Substitutions in a minibinder directed at RecX

The target is the regulatory protein RecX from Bacteroidota: MDQHAQTYETALHKAASYCSLAERCISELKEKLNKWKVDESDQHKIIDYLIQEKYIDEKRFATAYAKDKFRYNKWGKIKISYQLNLKQINKDIIEHALKAIDDDEYNALILRLAKDKLKKIAFKSEHEKKGKLARFLSGKGFENEMIYKVLEELDFRNN

The starting binder is a helical design of 70 residues: SERQRRLKAEAERLYREAKRLAGEADEAIRAMLVAQYRAAMDDDDDLEETVAQLKDVIERLRFERRKARQ

A model of the two together, with the target as the first chain:
């Protein structure tokens, strides 16, 4: 076995192992192959093989990513979408992944985060309270329409 | 506190670097960076998370710029 064939098989094995440990996207695999100094031709072959054998599936990755970030990191859809875009996931796949988040659970999370944050906010007025809550929820990546619905509900309940 | 001041200074430095790397063409990235930064400046609770997330964004933007230069 020549040196190149042994190097390729080693890289393929490492890449398959990497993909077996967790859902991976193509850009993450490319970063690993670059770190392992795999040449571009071998990278293409490895990526194509792993896609064909379903070690990598960008829809599967994006769906798992969206659910995980929503559930455990408490991110809104804007932030999830932005992070998937940084991972070079195409727009149609991102839209599909975001639909996997249950609407009722999504609305409940926004309200829960707002209520919990309200307990910790130092503010001088109702206007300042609303502003800080809105910026906090926006920073978590929630849509403005949803944020203002929650702010309106909380103001009613505080009366 | 001295730790909170250091974290705020670091967050500001990282935020400016992320904006520079994102440039005008990455408007969605810039909008999310602005939202994260403004939220962190309102409340010190999230400074460590904000710094960590800005470092991650910068790392990814630097990787993309190296690829574009190759």
């Amino acid at each position: 076995m020549d040196q190149h064939a042994q190097t390729y098989e080693t890289a393929l094995h490492k890449a398959a192992s990497y993909c077996s440990l967790a859902e991976r996207c193509i850009s993450e695999l490319k970063e690993k192959l670059n770190k392992w100094k795999v040449d571009e031709s071998d990278q293409h072959k490895i990526i194509d093989y792993l896609i064909q054998e379903k070690y990598i599936d960008e829809k599967r990755f994006a769906t798992a990513y969206a659910k995980d970030k929503f559930r455990y990191n408490k991110w809104g859809k804007i932030k999830i979408s932005y992070q998937l875009n940084l991972k070079q996931i195409n727009k149609d796949i991102i839209e599909h992944a975001l639909k996997a988040i249950d609407d009722d659970e999504y609305n409940a999370l926004i309200l829960r985060l707002a209520k919990d944050k309200l307990k910790k906010i130092a503010f001088k007025s109702e206007h300042e309270k609303k502003g800080k809550l809105a910026r906090f929820l926006s920073g978590k990546g929630f849509e403005n329409e949803m944020i203002y619905k929650v702010l309106e509900e909380l103001d009613f309940r505080n009366n | 506190s001295e730790r909170q001041r250091r974290l705020k200074a670091e967050a500001e430095r990282l935020y400016r670097e992320a904006k520079r790397l994102a440039g005008e063409a990455d408007e969605a990235i810039r909008a999310m960076l602005v939202a994260q930064y403004r939220a962190a400046m309102d409340d010190d609770d999230d400074l460590e998370e904000t710094v960590a997330q800005l470092k991650d964004v910068i790392e990814r933007l630097r990787f993309e710029r190296r690829k574009a230069r190759q």

The site on RecX is largely helical. It includes a stretch from Ile78 to Gln88, another from Lys132 to Gly141, and a polar patch around Lys30 and Glu31. All structures and effects on binding described here are computed predictions, not measurements. Every substitution is in the binder, and each mutant is made from and compared with the best design so far, called the parent.

1. Ile29→Gln in helix 2 and Asp45→Pro in helix 3 are made in the starting design, which has no reliable placement on the target and so no assignable contacts. The pair is expected to weaken binding. The mutant cannot be placed reliably either, so contacts offer no explanation, although proline may disturb helix 3.

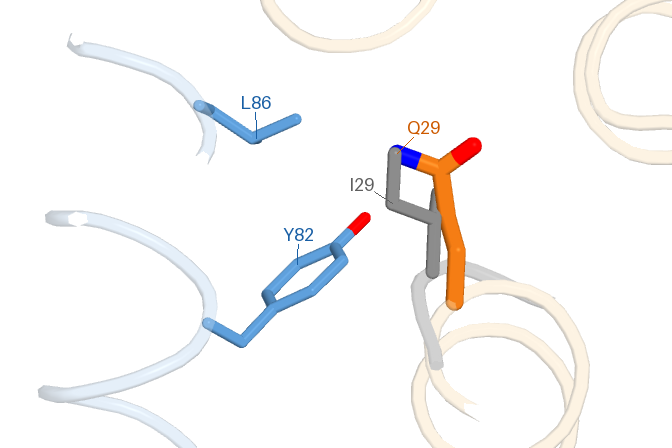
Ile29→Gln is shown with the old side chain in gray, the new one in orange, and target Tyr82 and Leu86 in blue. The close-ups each come from a single predicted structure, whose polar contacts are dashed; the text follows the consensus of the predictions, so the two can differ.

2. Consider Ala35→Val and Gln36→Lys, neighbors in helix 2 with no defined contacts in the parent. Together they tend to worsen predicted binding. The mutant gains a branched side chain and a positive charge but still lacks a dependable pose, and the starting design remains the parent.

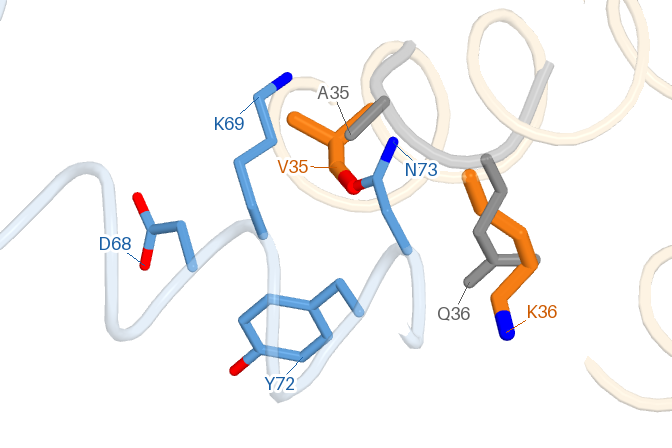
Ala35→Val and Gln36→Lys are shown with target Asp68, Lys69, Tyr72 and Asn73, with the old binder laid onto the new pose.

3. Ile29→Val and Gln36→Glu in helix 2 join Glu64→Arg in helix 3, again with no earlier contacts to compare. With these, the design likely ranks far above the parent in predicted binding, and it becomes the new parent. A defined pose emerges in which binder Glu36 forms a salt bridge with target Lys79 and both hydrogen-bonds to and rests against target Tyr82. Binder Val29 meets the same tyrosine, while Arg64 only grazes target Asn85, Leu86 and Gln88. The new charge pair plausibly anchors helix 2, although no substitution is tested alone.

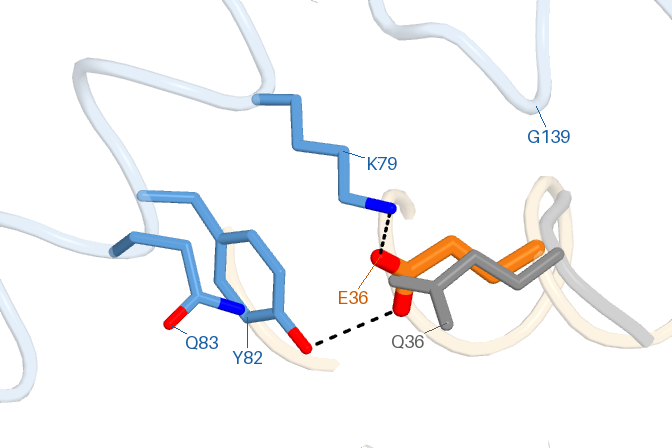
Gln36→Glu is shown with target Lys79, Tyr82, Gln83 and Gly139.

4. Ala31→Tyr, Ala35→Gln and Val57→Ser come next. In the parent, Ala31 has no stable contact, Ala35 lies against target Ser138, and Val57 against target Leu86. Per the model, the set probably leaves affinity about the same, and it is not kept. Binder Tyr31 reaches target Ile78 and Gln35 stays on target Ser138, but Ser57 only brushes the surface and Met32 loses target Gly139. Gains and losses in packing may cancel.

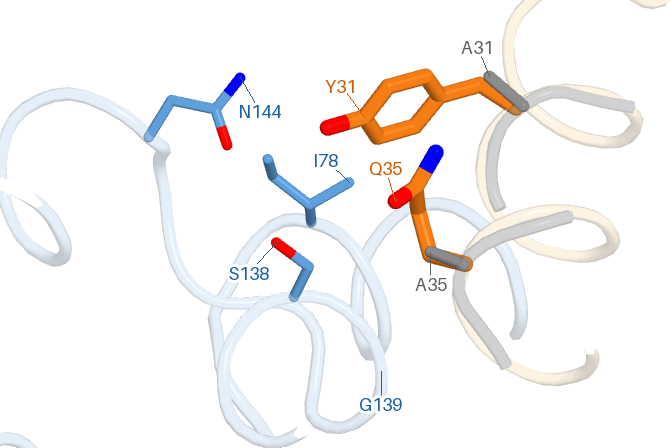
Ala35→Gln and Ala31→Tyr are shown with target Ile78, Ser138, Gly139 and Asn144.

5. Ala39→Ser alters a helix 2 residue in faint contact with target Arg135, Phe136 and Gly139, and Leu61→Asn alters a helix 3 residue packed against target Leu86. If both are introduced, the target is predicted to find the binder a looser partner. Binder Ser39 presses on target Arg135 and Phe136, while Asn61 trades its leucine contact for a hydrogen bond to target Tyr82, which binder Glu36 no longer touches. Lost nonpolar packing at position 61 or crowding at 39 could be responsible.

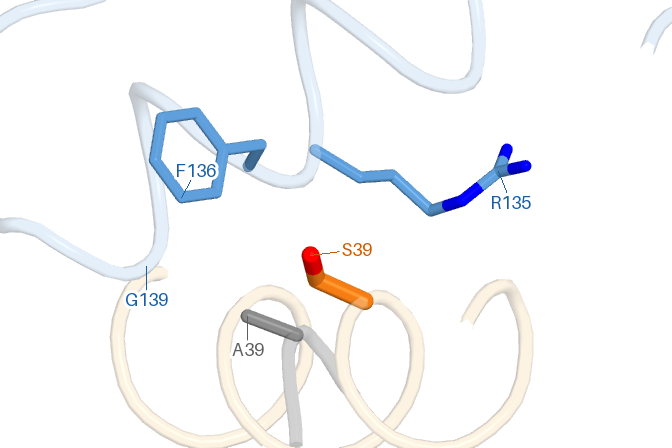
Ala39→Ser is shown with target Arg135, Phe136 and Gly139.

6. Glu36→Met replaces the acid that engages target Lys79 and Tyr82, and Arg64→Glu reverts a residue that skims target Asn85, Leu86 and Gln88. The modelled grip of this mutant on the target loosens. Binder Met36 still lies against both partners but makes neither the salt bridge nor the hydrogen bond, and Glu64 remains marginal. New contacts from binder Glu49 to target Trp75 and binder Val57 to target Tyr82 do not compensate, which suggests that position 36 needs charge as well as bulk.

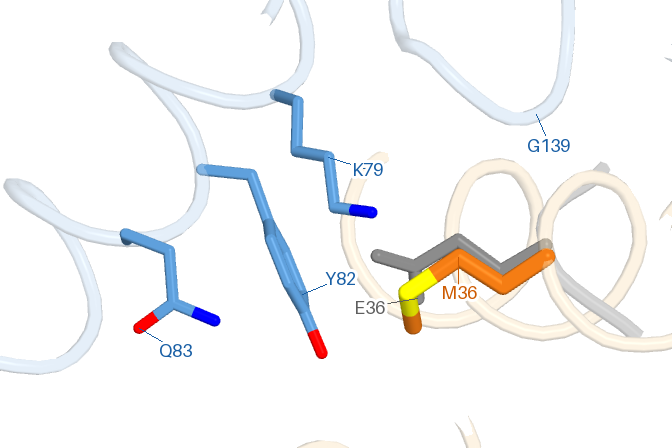
Glu36→Met is shown with target Lys79, Tyr82, Gln83 and Gly139.

7. Ala35→Asp, Arg60→His and Lys67→Glu each shift the binder toward negative charge. The parent's Ala35 touches target Ser138, its Arg60 lies along target Leu86 and Lys87, and its Lys67 pairs with target Glu40. The set is expected to weaken binding greatly. Binder Asp35 hydrogen-bonds to target Ser138, His60 keeps both packing partners, and Glu67 forms a salt bridge with target Lys30. These reasonable-looking contacts do not explain the loss.

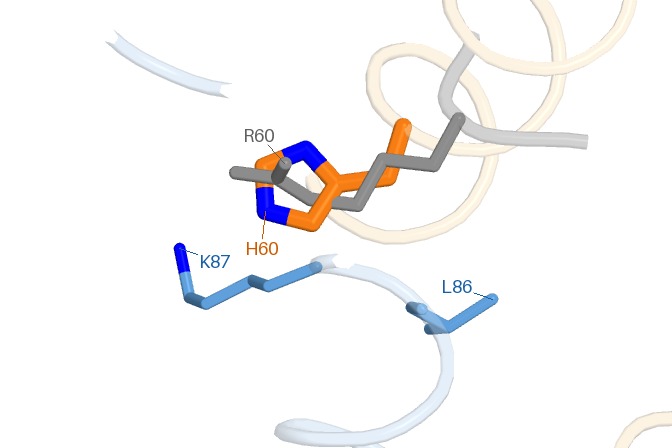
Arg60→His is shown with target Leu86 and Lys87.

8. Consider Leu33→Glu, at a residue that lightly touches target Tyr82, together with Arg60→Thr, at the residue covering target Leu86 and Lys87. The pair tends to worsen predicted binding severely, and no reliable pose remains. Threonine may be too short to replace arginine's packing, and a charge at position 33 may be costly to shield from water.

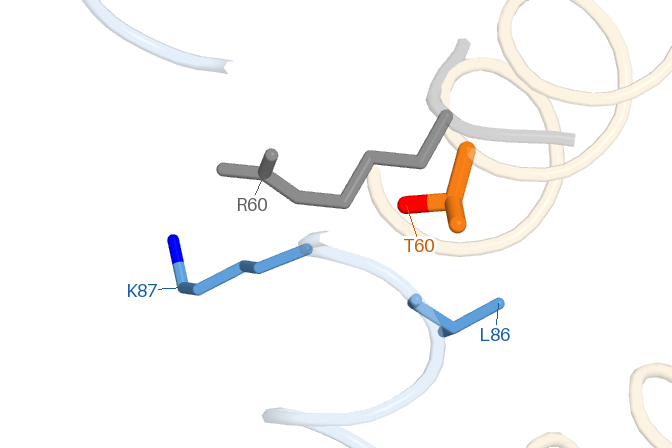
Arg60→Thr is shown with target Leu86 and Lys87, with the mutant laid onto the parent's pose.

9. Val29→Ile and Leu61→Tyr enlarge residues resting on target Tyr82 and Leu86, respectively. Asp42→Leu removes an acid that forms a salt bridge with target Arg135 and a backbone hydrogen bond with target Lys132. With all three, the binder likely ranks far below the parent in predicted binding. Its Ile29 and Tyr61 preserve or extend their packing, but Leu42 retains only a packing contact with target Lys132. The lost salt bridge is a likely cause, despite a new backbone hydrogen bond between binder Arg38 and target Arg135.

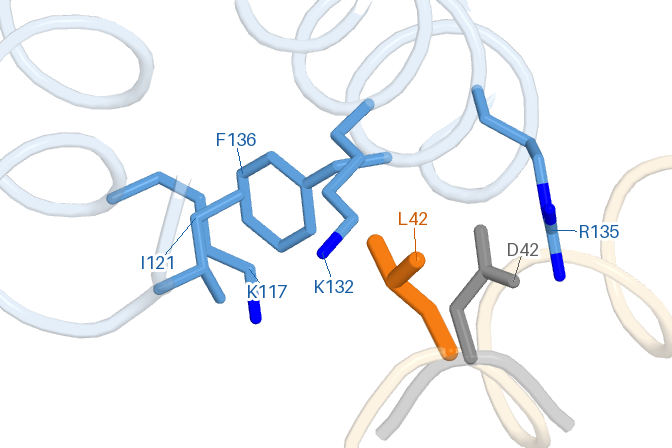
Asp42→Leu is shown with target Lys117, Lys132, Arg135 and Phe136.

10. Val29→Ala trims a side chain on target Tyr82, and Arg38→Glu reverses the charge of one lying against target Arg135. Per the model, the pair probably does not alter affinity much, and the parent stays. Binder Ala29 still reaches the tyrosine, whereas Glu38 scarcely meets the arginine and forms no salt bridge. Binder Lys67 gains a hydrogen bond to target Gln88, and Glu36 lets go of target Tyr82, hinting that its salt bridge is the more important interaction.

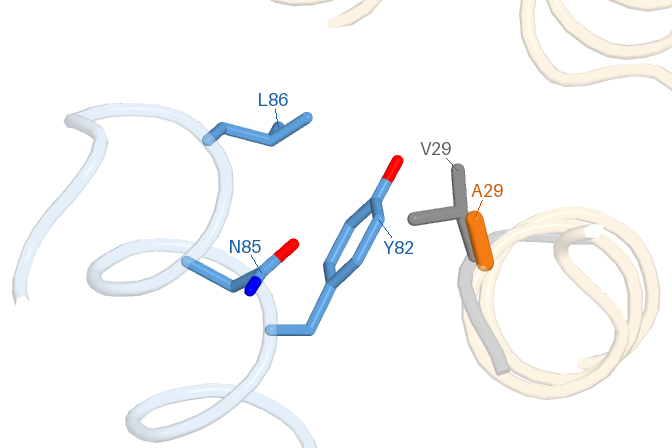
Val29→Ala is shown with target Tyr82, Asn85 and Leu86.

11. Met32→Glu changes a residue nestled among target Ile78, Lys79, Tyr82, Gly139 and Gly141, while Phe63→Pro changes one set against target Glu31. If both are built in, the target is predicted to find the binder a far looser partner. The mutant has no trustworthy placement. Burying a carboxylate in the methionine's place and putting proline within helix 3 could each account for this.

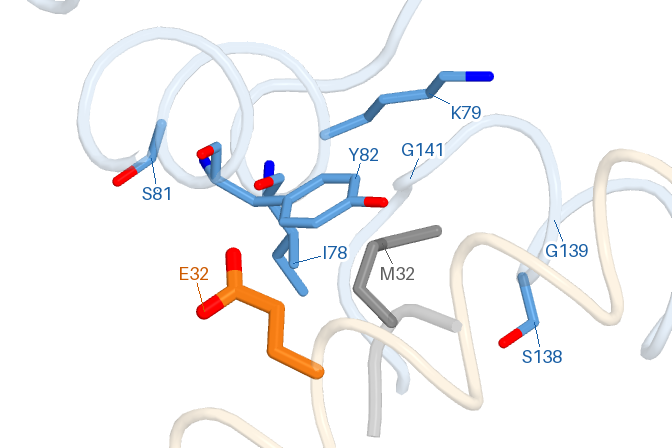
Met32→Glu is shown with target Ile78, Lys79, Tyr82, Gly139 and Gly141, with the mutant laid onto the parent's pose.

12. Val29→Leu, Glu36→Met and Arg60→Trp replace, respectively, a contact with target Tyr82, the polar links to target Lys79 and Tyr82, and packing against target Leu86 and Lys87. The computed grip on the target loosens. Binder Leu29 adds a backbone hydrogen bond to the tyrosine, and Trp60 leaves target Leu86 to lie against Ser27, Glu28 and Lys87. Binder Met36 merely packs against target Lys79, so the missing salt bridge is again a plausible cause.

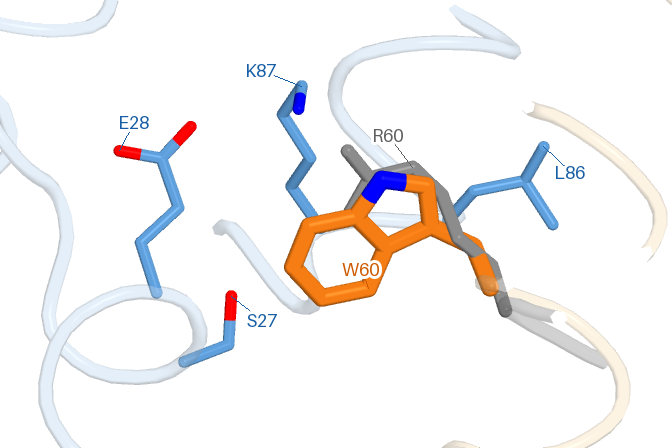
Arg60→Trp is shown with target Ser27, Glu28, Leu86 and Lys87.

13. Glu59→Arg and Lys67→Gln both fall in helix 3, where Glu59 has no lasting contact and Lys67 pairs with target Glu40. They are expected to improve binding, and the mutant becomes the parent. Binder Arg59 forms a salt bridge with target Glu31, and Gln67 exchanges the old charge pair for a hydrogen bond to target Gln88. Placing a base instead of an acid near a target glutamate probably helps, although the two effects are not separated.

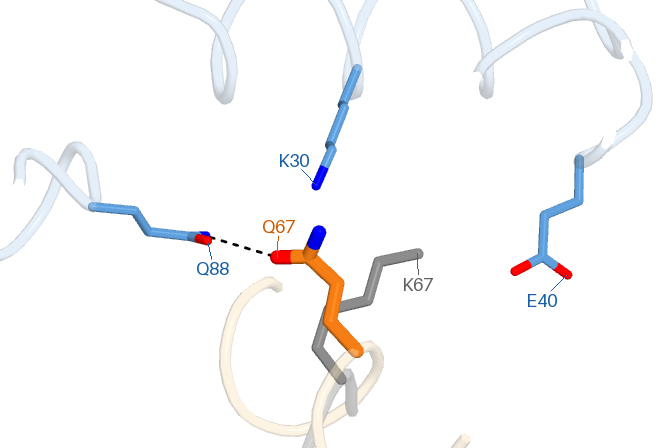
Lys67→Gln is shown with target Lys30, Glu40 and Gln88.

14. Lys19→Met, Ala28→Leu and Asp46→Leu alter one residue in each helix, none in steady contact with the target. Together they tend to improve predicted binding, and all are carried forward. Binder Leu28 settles against target Ser81 and Tyr82, Leu46 grazes target Phe136, and Met19 stays out of contact. Added nonpolar packing around the tyrosine may explain the gain, even though binder Met32 loses target Gly139.

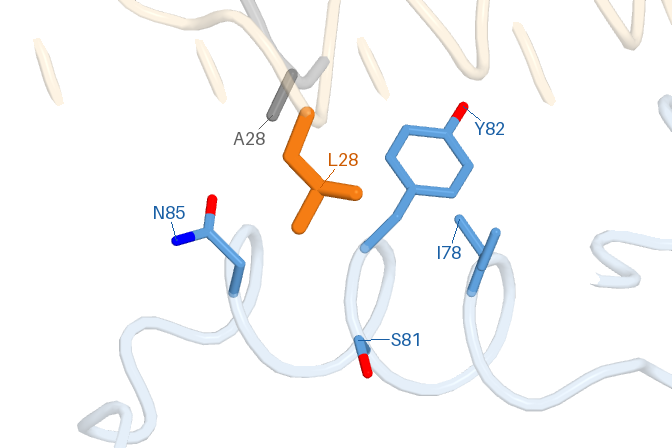
Ala28→Leu is shown with target Ile78, Ser81, Tyr82 and Asn85.

15. Ala39→Val enlarges the residue that brushes target Arg135, Phe136 and Gly139, and Gln67→Met replaces the hydrogen-bond partner of target Gln88. With these, the binder likely ranks far below the parent in predicted binding. Its Val39 presses against target Arg135 and Phe136, while Met67 only skims target Asn34. The lost hydrogen bond may matter, and, as with serine in mutant 5, position 39 may lack room for more than alanine.

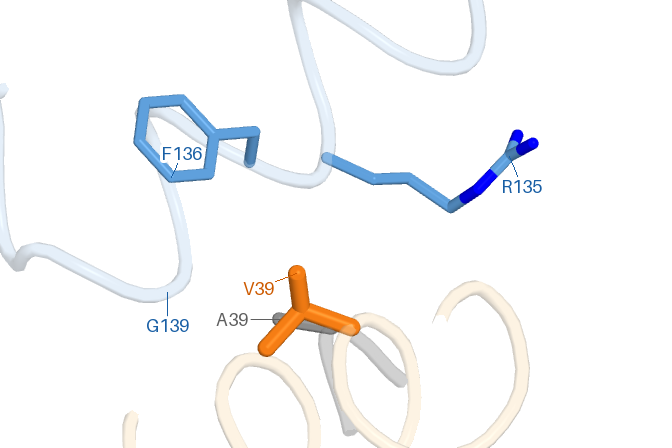
Ala39→Val is shown with target Arg135, Phe136 and Gly139.

16. Leu28→Phe, Glu36→Lys and Asp56→Trp are combined. The parent's Leu28 rests on target Ser81 and Tyr82, its Glu36 engages target Lys79 and Tyr82, and its Asp56 just reaches target Gln83. Per the model, the set probably lowers affinity sharply, and no dependable pose is found. Repulsion between binder Lys36 and target Lys79 would fit the other results at this position, though the two aromatic rings may also clash.

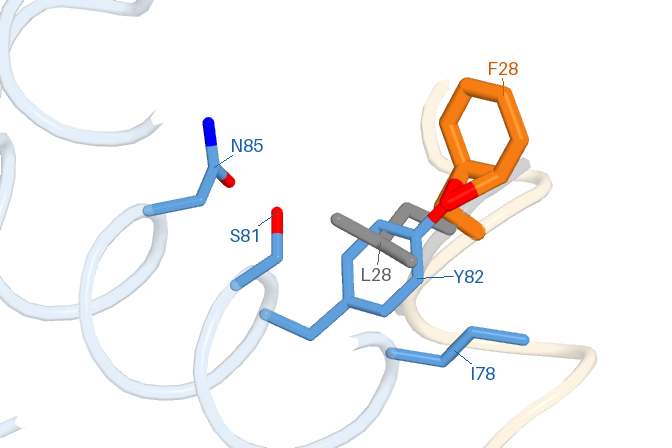
Leu28→Phe is shown with target Ile78, Ser81, Tyr82 and Asn85.

The best design overall is mutant 14, which has a confidently modelled interface and is predicted to bind far better than the start. It carries Lys19→Met, Ala28→Leu, Ile29→Val, Gln36→Glu, Asp46→Leu, Glu59→Arg, Glu64→Arg and Lys67→Gln.

Its sequence is: SERQRRLKAEAERLYREAMRLAGEADELVRAMLVAEYRAAMDDDDLLEETVAQLKDVIRRLRFRRRQARQ

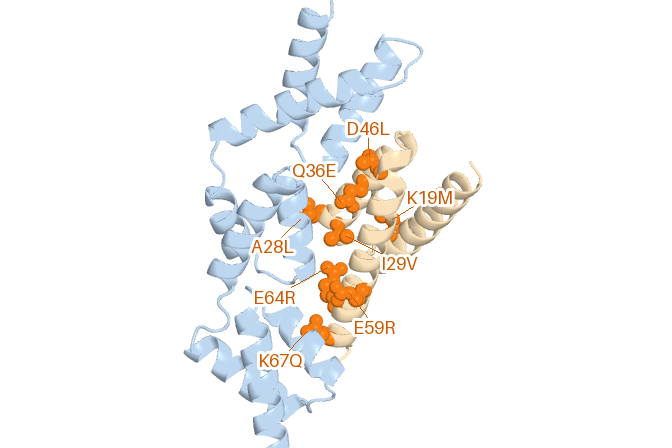
The final complex is shown with the target in pale blue, the binder in pale orange, and side chains that differ from the start as orange spheres.

Because every mutant combines substitutions, preferences at single positions are inferences. On binder helix 2, the predictions favor acids facing the target's bases: Glu36 for target Lys79 and Asp42 for target Arg135, with Asp43 in the following loop pairing with target Lys117. They also favor nonpolar side chains around target Tyr82, supplied by binder Leu28, Val29 and Met32, and a small alanine at position 39.

On helix 3, they favor Arg60 and Leu61 against target Leu86, even though the arginine sits near the like charge of target Lys87. Binder Arg59 and Phe63 suit target Glu31 through a salt bridge and packing, and Gln67 offers a hydrogen bond to target Gln88. Binder positions 31, 38 and 57 appear to tolerate some change. The predictions disfavor removing the acids at 36 or 42, adding charge at 32 or 33, enlarging Ala39, replacing Arg60 or Leu61, and placing proline in helix 3.